The target was the ribonuclease P protein component from a Bacteroidales bacterium.

Target sequence: MDLSYPKSVRLHLRKDLEDLFTGENVFYNSLFKVYYRKTEDIGYSRFAVTVPKKNFKRAVHRNLLKRRVKESIRLNRSFLPEGRNFDFLLVYRVNEINNYAQIEAMVRNVFKCSKLLEK

Starting nanobody, numbered sequentially along the chain: QVQLQESGGGLVQAGGSLRLSCAASGRTLSTYPIGWFRQAPGKEREFVAAIGSISGSTNYADSVKGRFTISRDNAKNTVYLQMNSLKPEDTAVYYCAAPDYDRYDFESGYWGQGTQVTVSS

Predicted complex (target, then binder):
């Protein structure tokens, strides 16, 4: 398992982000709003992480939270359903700075969500 | 910031057609995805259709698929909602919206004032 978080697994093109959040595939947990779509033919999942400026005015807080979420993704991608790849946009939806353990638990929850097993 | 204005609403008989327009003042719509939403009296606002800015991808609520078509004319800085085969249950105030890219949703974005569509049986 490659545990790195290379630039190629980052979802950053504006058109891809638009397609995600204007589409029909969304679910929530206590920390995240998650837009997703099933992908074909690239062999890996891609991720975008955002922490709204409206919830966190200081960049140091937003960057801390982004780093925790991205590290959680890097270490837990193996929990994604076997044989399936997705584009994900994770929006940190709360106003609180949660610690790494809290964030990691909710990232695992995202990857285990039953919606990722639907057709 | 963008200010949106809907037009084209009115009274129409069931089975008829209307075309709604969403126009921006002072800013181009070519860089915004646009969504149409509607709200019937006593109900929550619901998604109708959306069109992407770059890809041109479209999405529709199940209740309108096959009857409504969203389109964009960048030369006129306008997004349209063509509504065919209208039913009384389509009666609502229709809103266009541009999203908030900070929270990645339409709810926190920019909304027009709405245009009334009434479908009589």
């Amino acid at each position: 398992m490659d545990l790195s978080y290379p630039k190629s697994v980052r979802l950053h093109l504006r058109k891809d982000l638009e397609d995600l959040f204007t589409g029909e595939n969304v679910f929530y947990n206590s920390l995240f709003k998650v837009y997703y779509r099933k992908t074909e033919d690239i062999g890996y999942s891609r991720f975008a992480v955002t922490v709204p400026k409206k919830n966190f005015k200081r960049a140091v807080h937003r960057n801390l939270l982004k780093r925790r979420v991205k590290e959680s993704i890097r270490l837990n991608r193996s929990f994604l359903p076997e044989g399936r790849n997705f584009d994900f946009l994770l929006v940190y939806r709360v106003n609180e700075i949660n610690n790494y353990a809290q964030i990691e638990a909710m990232v695992r929850n995202v990857f285990k969500c039953s919606k990722l097993l639907e057709k | 910031q963008v200010q949106l204005q809907e037009s084209g609403g009115g009274l129409v008989q069931a089975g008829g057609s209307l075309r709604l327009s969403c126009a921006a003042s002072g800013r181009t719509l070519s860089t915004y995805p646009i969504g149409w939403f509607r709200q019937a009296p006593g109900k929550e606002r619901e998604f109708v259709a959306a069109i992407g800015s770059i890809s041109g991808s479209t999405n529709y609520a199940d209740s309108v698929k096959g009857r409504f078509t969203i389109s964009r004319d960048n030369a006129k800085n306008t997004v349209y909602l063509q509504m065919n085969s209208l039913k009384p249950e389509d009666t609502a105030v229709y809103y266009c919206a541009a999203p908030d890219y900070d929270r990645y949703d339409f709810e926190s974005g920019y909304w027009g004032q709405g245009t009334q569509v009434t479908v009589s049986s």

Nothing was measured in a lab: every structure and outcome here was a computed prediction.

The first round combined Ser53→Asn in CDR2 with Asp102→Tyr in CDR3. With both included, the binder was predicted to fall far short of the starting design. Ser53 had hydrogen-bonded to target Glu18, while Asp102 had rested against target Pro52 and Lys53 and hydrogen-bonded to the backbone of Lys53 and Lys54. The mutant could not be placed reliably on the target, so its contacts were unknown, and neither mutation was kept.

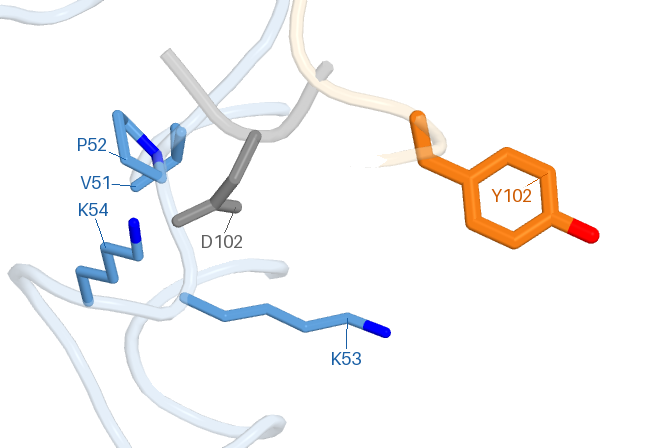
Asp102→Tyr, laid onto the earlier design's pose, with the old side chain in gray, the new one in orange and target Val51, Pro52, Lys53 and Lys54 in blue. In every panel, a dashed line is a polar contact in that particular model; the description keeps to bonds found in a majority of the models.

Round two evaluated Gly52→Ser in CDR2, which helped predicted binding. The glycine had only grazed target Glu18, whereas the serine hydrogen-bonded to neighboring Asp19 on the same helix. A small hydroxyl makes a good partner for a carboxylate, which probably explained the gain. Binder Tyr104 also picked up a backbone hydrogen bond to target Lys33. This became the best design so far.

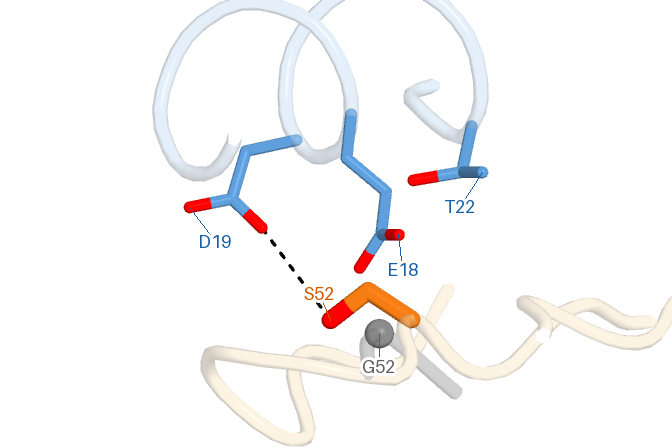
Gly52→Ser beside target Glu18, Asp19 and Thr22.

Round three's mutant, Ser52→Ala with Tyr101→Arg, honestly looked like a wash in the prediction. Alanine traded the hydrogen bond to target Asp19 for packing against Glu18. In CDR3, Tyr101 had hydrogen-bonded to target Glu18 and leaned on Phe21; arginine instead brought its positive charge near target Arg14. These changes looked unfavorable, so the contacts did not explain the even result. Ser52 and Tyr101 stayed.

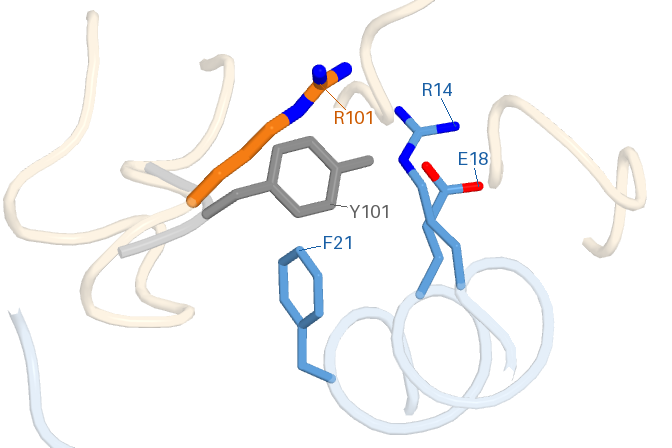
Tyr101→Arg with target Arg14, Glu18 and Phe21.

Round four made Asn59→Ile in CDR2. As long as it carried this mutation, the binder was expected to underperform the best design so far. Both side chains lay against target Gly23 and Glu24, and a close approach of like charges between binder Asp62 and target Glu24 actually disappeared. The contacts offered no clear cause, though this polar loop may suit an amide better than a hydrocarbon. Asn59 was retained.

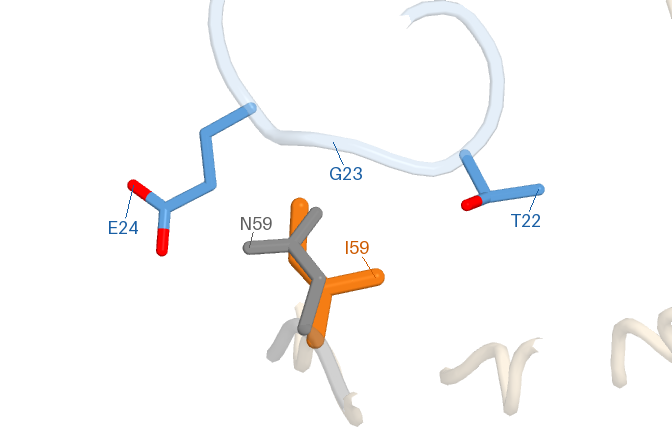
Asn59→Ile near target Thr22, Gly23 and Glu24.

Round five tested Pro99→Phe and Asp100→Trp in CDR3, which together badly hurt modelled binding. Pro99 had sat against target Phe21, and Asp100 had formed a salt bridge with target Lys54. No trustworthy complex emerged for the mutant. Two bulky aromatics may have crowded the loop while removing a useful charge, but their effects could not be separated. Both were discarded.

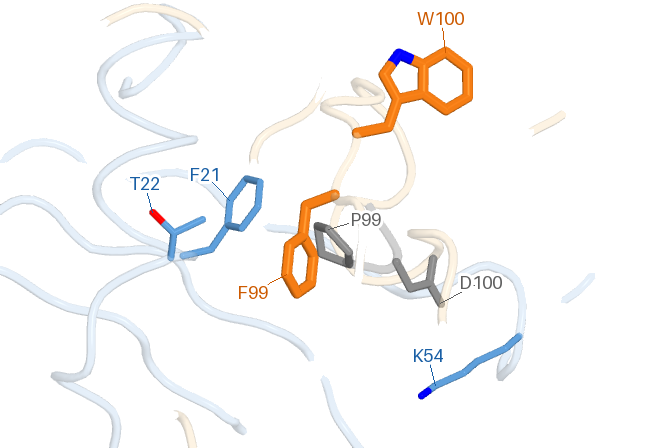
Pro99→Phe and Asp100→Trp with target Phe21, Thr22 and Lys54.

In round six, the mutant with Asn59→Arg and Tyr101→Ile looked like a step backward in predicted binding. Arg59 still touched target Gly23 but no longer packed against Glu24. Ile101 preserved the contact with target Phe21 but, lacking a hydroxyl, gave up the hydrogen bond to Glu18. Either loss could have mattered, although round three had lost that same bond at no net cost. Neither mutation went forward.

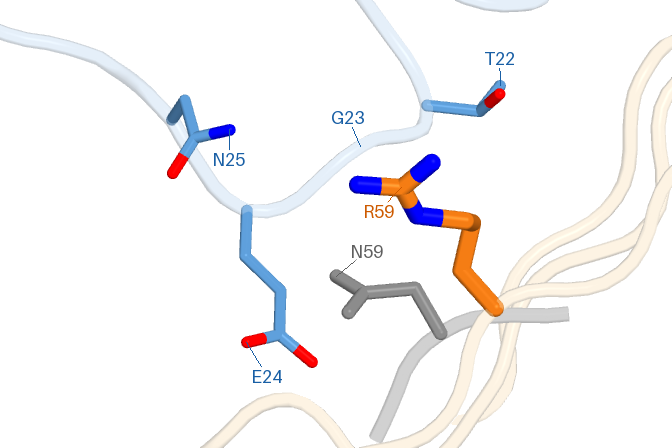
Asn59→Arg alongside target Thr22, Gly23, Glu24 and Asn25.

Round seven paired Asp102→Gly with Tyr104→Arg in CDR3. With these in place, the binder was predicted to trail the best design so far. Glycine lost the aspartate's hold on the target's Pro52–Lys54 loop. Tyr104 had covered target Phe21, Thr50 and Leu89, a largely nonpolar patch probably ill suited to a charge, and arginine reached only Leu89. New packing appeared around target Thr22 and Glu24, but binder Asp100 lost its salt bridge and Tyr101 its hydrogen bond. The pair was dropped.

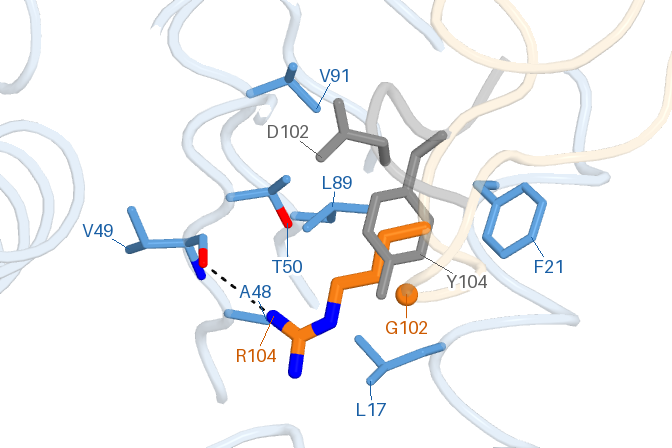
Tyr104→Arg and Asp102→Gly with target residues including Phe21, Thr50 and Leu89.

Round eight assessed Ser57→Gln in CDR2 together with Pro99→Phe, which sharply weakened predicted binding. Ser57 had only brushed target Asp19, Pro99 had rested on target Phe21, and the mutant had no dependable placement. Phenylalanine at 99 had now appeared in two heavy losses, suggesting that the compact, rigid proline mattered, though neither round changed it alone. The best design so far stood.

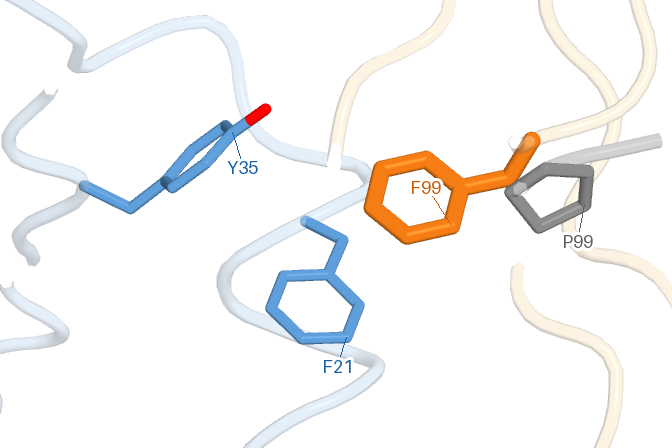
Pro99→Phe next to target Phe21 and Tyr35.

Round nine's Asp102→Ser mutant frankly looked like a large step backward in the model. Serine gave up the packing on target Pro52 and Lys53 and the hydrogen bonds to the Lys53 and Lys54 backbone, and merely skimmed Thr50. Despite some new packing elsewhere, binder Asp100 lost its salt bridge to target Lys54, and binder Tyr101 left target Phe21. A carboxylate accepts hydrogen bonds well from backbone amides, so Asp102 probably anchored its neighbors too. It was kept.

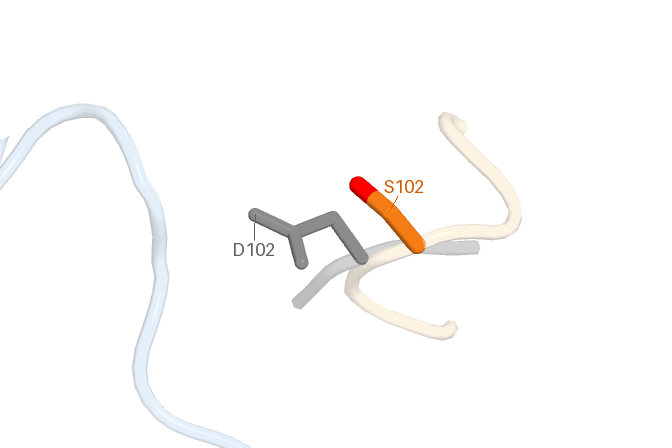
Asp102→Ser, with the old binder laid onto the new pose and no target residue near enough to draw.

Round ten brought Tyr32→Phe in CDR1 and Asp105→Glu in CDR3. Carrying both, the binder was expected to outbind the best design so far. Tyr32 had made no lasting target contact, and phenylalanine came just within reach of target Glu18. Glu105 maintained the aspartate's salt bridge to target Lys33. Its extra length may have eased that pairing, but the contacts changed too little to credit either mutation. Both were carried forward.

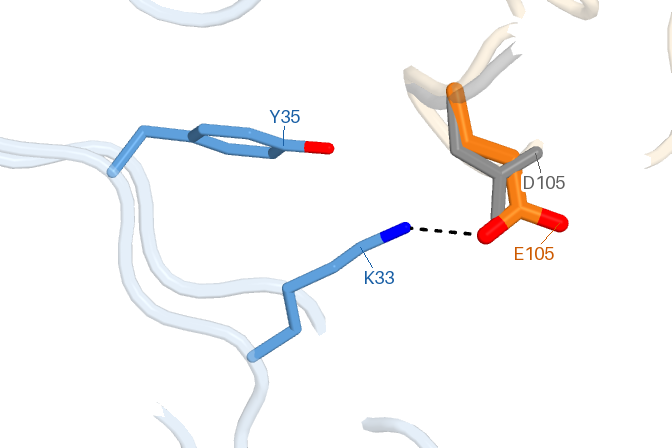
Asp105→Glu with target Lys33 and Tyr35.

Round eleven evaluated Tyr104→Gln, which greatly hurt computed binding. Glutamine retained the backbone hydrogen bond to target Tyr35 and the packing on Phe21 and Leu89, but lost Thr50 and Val91. Next door, binder Arg103 lost its backbone hydrogen bond to target Lys33 and its contact with Pro52. A slim polar side chain apparently could not fill this patch as a broad ring did, and Tyr104 remained.

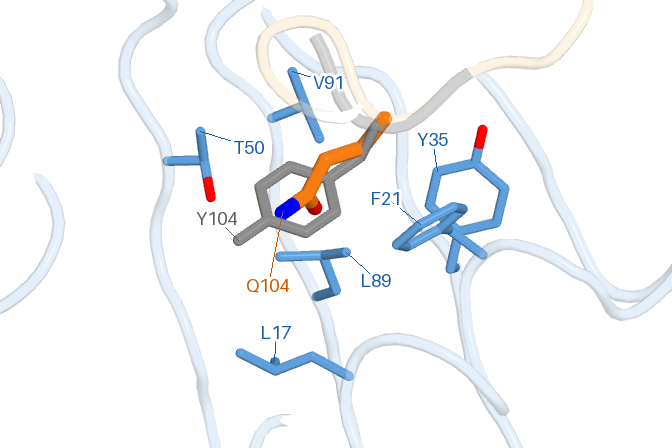
Tyr104→Gln among target Leu17, Phe21, Tyr35, Thr50, Leu89 and Val91.

In round twelve, the mutant with Asp100→His and Tyr104→Phe looked like a major setback for predicted binding. Histidine lost the salt bridge to target Lys54 and found no stable replacement. Phenylalanine reproduced most of the tyrosine's contacts, touching target Leu17 in place of Val91, while binder Arg103 lost its hydrogen bonds to target Lys33 and Asn55. The missing negative charge was a plausible cause, but the missing tyrosine hydroxyl could not be excluded. Neither mutation was adopted.

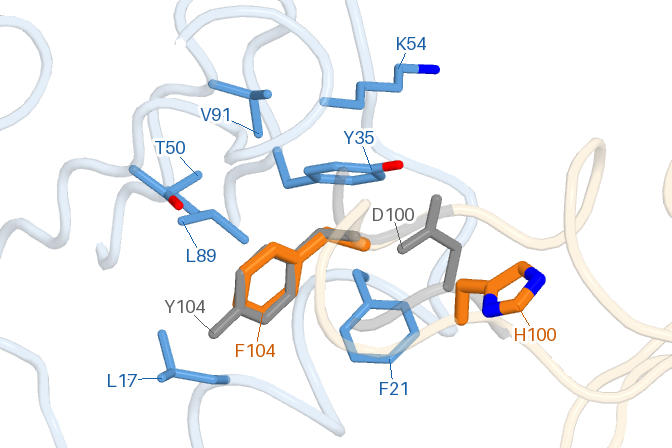
Tyr104→Phe and Asp100→His with target residues including Leu17, Phe21, Lys54 and Val91.

Round thirteen joined Ile54→Leu in CDR2 to Glu105→Ser. With both present, the binder was predicted to lag behind the best design so far. Leucine still lay against target Arg14 and Lys15 and kept the backbone hydrogen bond to Glu18, but stopped packing on that residue. Ser105, short and uncharged, replaced the salt bridge to target Lys33 with glancing contacts at Phe21, Lys33 and Tyr35. That seemed the likelier cost, though it was not isolated. Both were set aside.

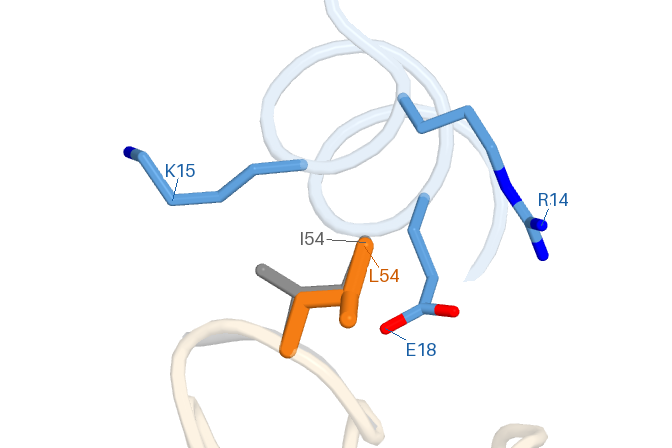
Ile54→Leu beside target Arg14, Lys15 and Glu18.

Round fourteen tested Ile54→Val and Ser57→Ile, which together helped modelled binding. The smaller valine kept only target Lys15, letting go of Arg14 and Glu18, while Ile57 packed against target Asp19, which serine had scarcely reached. Binder Ser52 gained contact with target Thr22, and binder Asn59 gained a hydrogen bond to the target's Gly23 backbone and packing on Glu24, although binder Pro33, Ser53 and Ser55 each lost some contact. CDR2 may have settled toward the end of the target helix. The pair entered the best design so far.

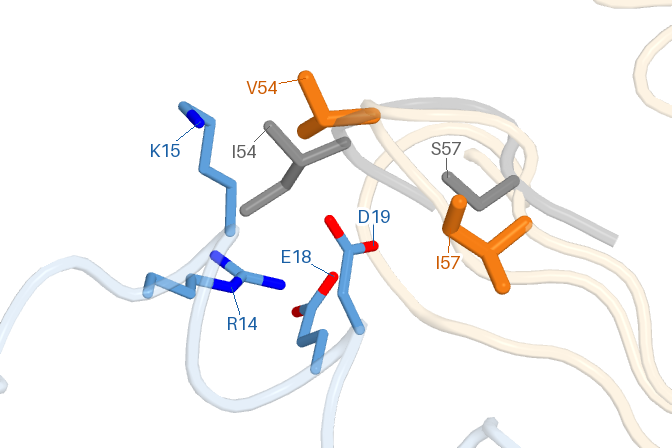
Ile54→Val and Ser57→Ile with target Arg14, Lys15, Glu18 and Asp19.

Round fifteen's mutant, Pro33→Lys in CDR1 with Pro99→Met, honestly looked far worse in the prediction. Pro33 had touched target Glu18 and Phe21; lysine stayed on Glu18 and hydrogen-bonded to its backbone, but left Phe21. Met99 still met target Phe21. In CDR2, Ser52 and Asn59 lost interactions with target Thr22, and Ile57 came off target Asp19. Replacing two rigid prolines with long, flexible chains may have unsettled the loops. Both prolines stayed.

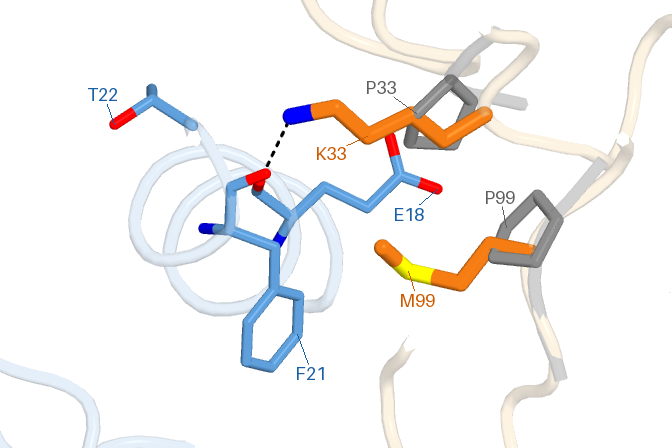
Pro33→Lys and Pro99→Met near target Glu18, Phe21 and Thr22.

Round sixteen made Tyr104→Asp. With it included, the binder was expected to fall far below the best design so far. Tyrosine had packed against target Leu17, Phe21, Thr50 and Leu89, with a backbone hydrogen bond to Tyr35, and the mutant yielded no reliable bound structure. A short carboxylate would probably be costly to bury there and leave much of the patch uncovered. The mutation was rejected.

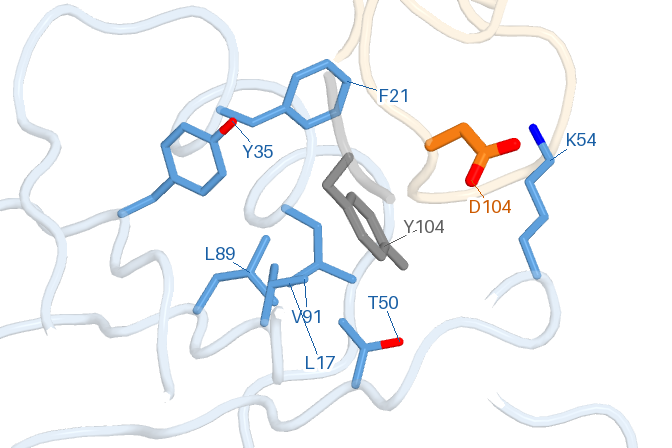
Tyr104→Asp, laid onto the earlier design's pose, with target residues including Leu17, Phe21, Thr50 and Leu89.

The best design overall came from round fourteen and carried Tyr32→Phe, Gly52→Ser, Ile54→Val, Ser57→Ile and Asp105→Glu. It was predicted to bind far better than the starting nanobody, with a confidently modelled interface.

Final sequence: QVQLQESGGGLVQAGGSLRLSCAASGRTLSTFPIGWFRQAPGKEREFVAAISSVSGITNYADSVKGRFTISRDNAKNTVYLQMNSLKPEDTAVYYCAAPDYDRYEFESGYWGQGTQVTVSS

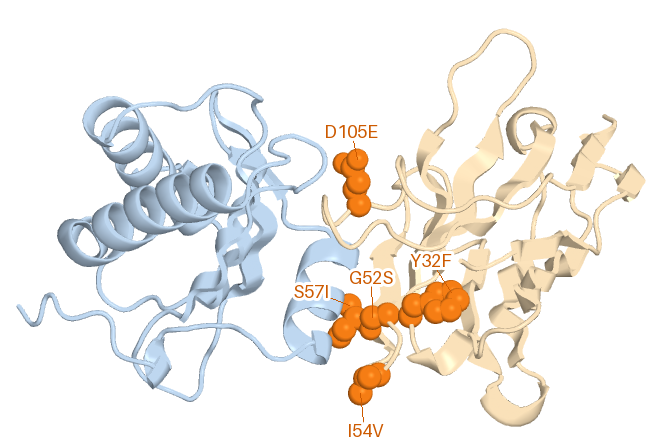
The whole final complex, with the target in pale blue, the binder in pale orange and the side chains that differ from the start as orange spheres.

Against this target, the predictions favored a CDR3 built around Tyr104 and Asp102: an aromatic ring over target Leu17, Phe21, Thr50 and Leu89, and a carboxylate holding the target backbone at Lys53 and Lys54. Single mutations at either position caused large predicted losses. On the less direct evidence of paired mutations, they also favored acids at binder positions 100 and 105, facing target Lys54 and Lys33, and prolines at 33 and 99 beside target Phe21.

Along the target helix, the predictions favored a small hydrogen-bonding serine at binder position 52 for target Asp19, valine at 54 together with isoleucine at 57, and asparagine at 59 against the adjoining target loop. Phe32 was supported only in company with Glu105, and the evidence on Tyr101 was mixed. The changes to avoid were charged or slim polar side chains at 104, removal of the CDR3 acids, and large replacements for the two prolines.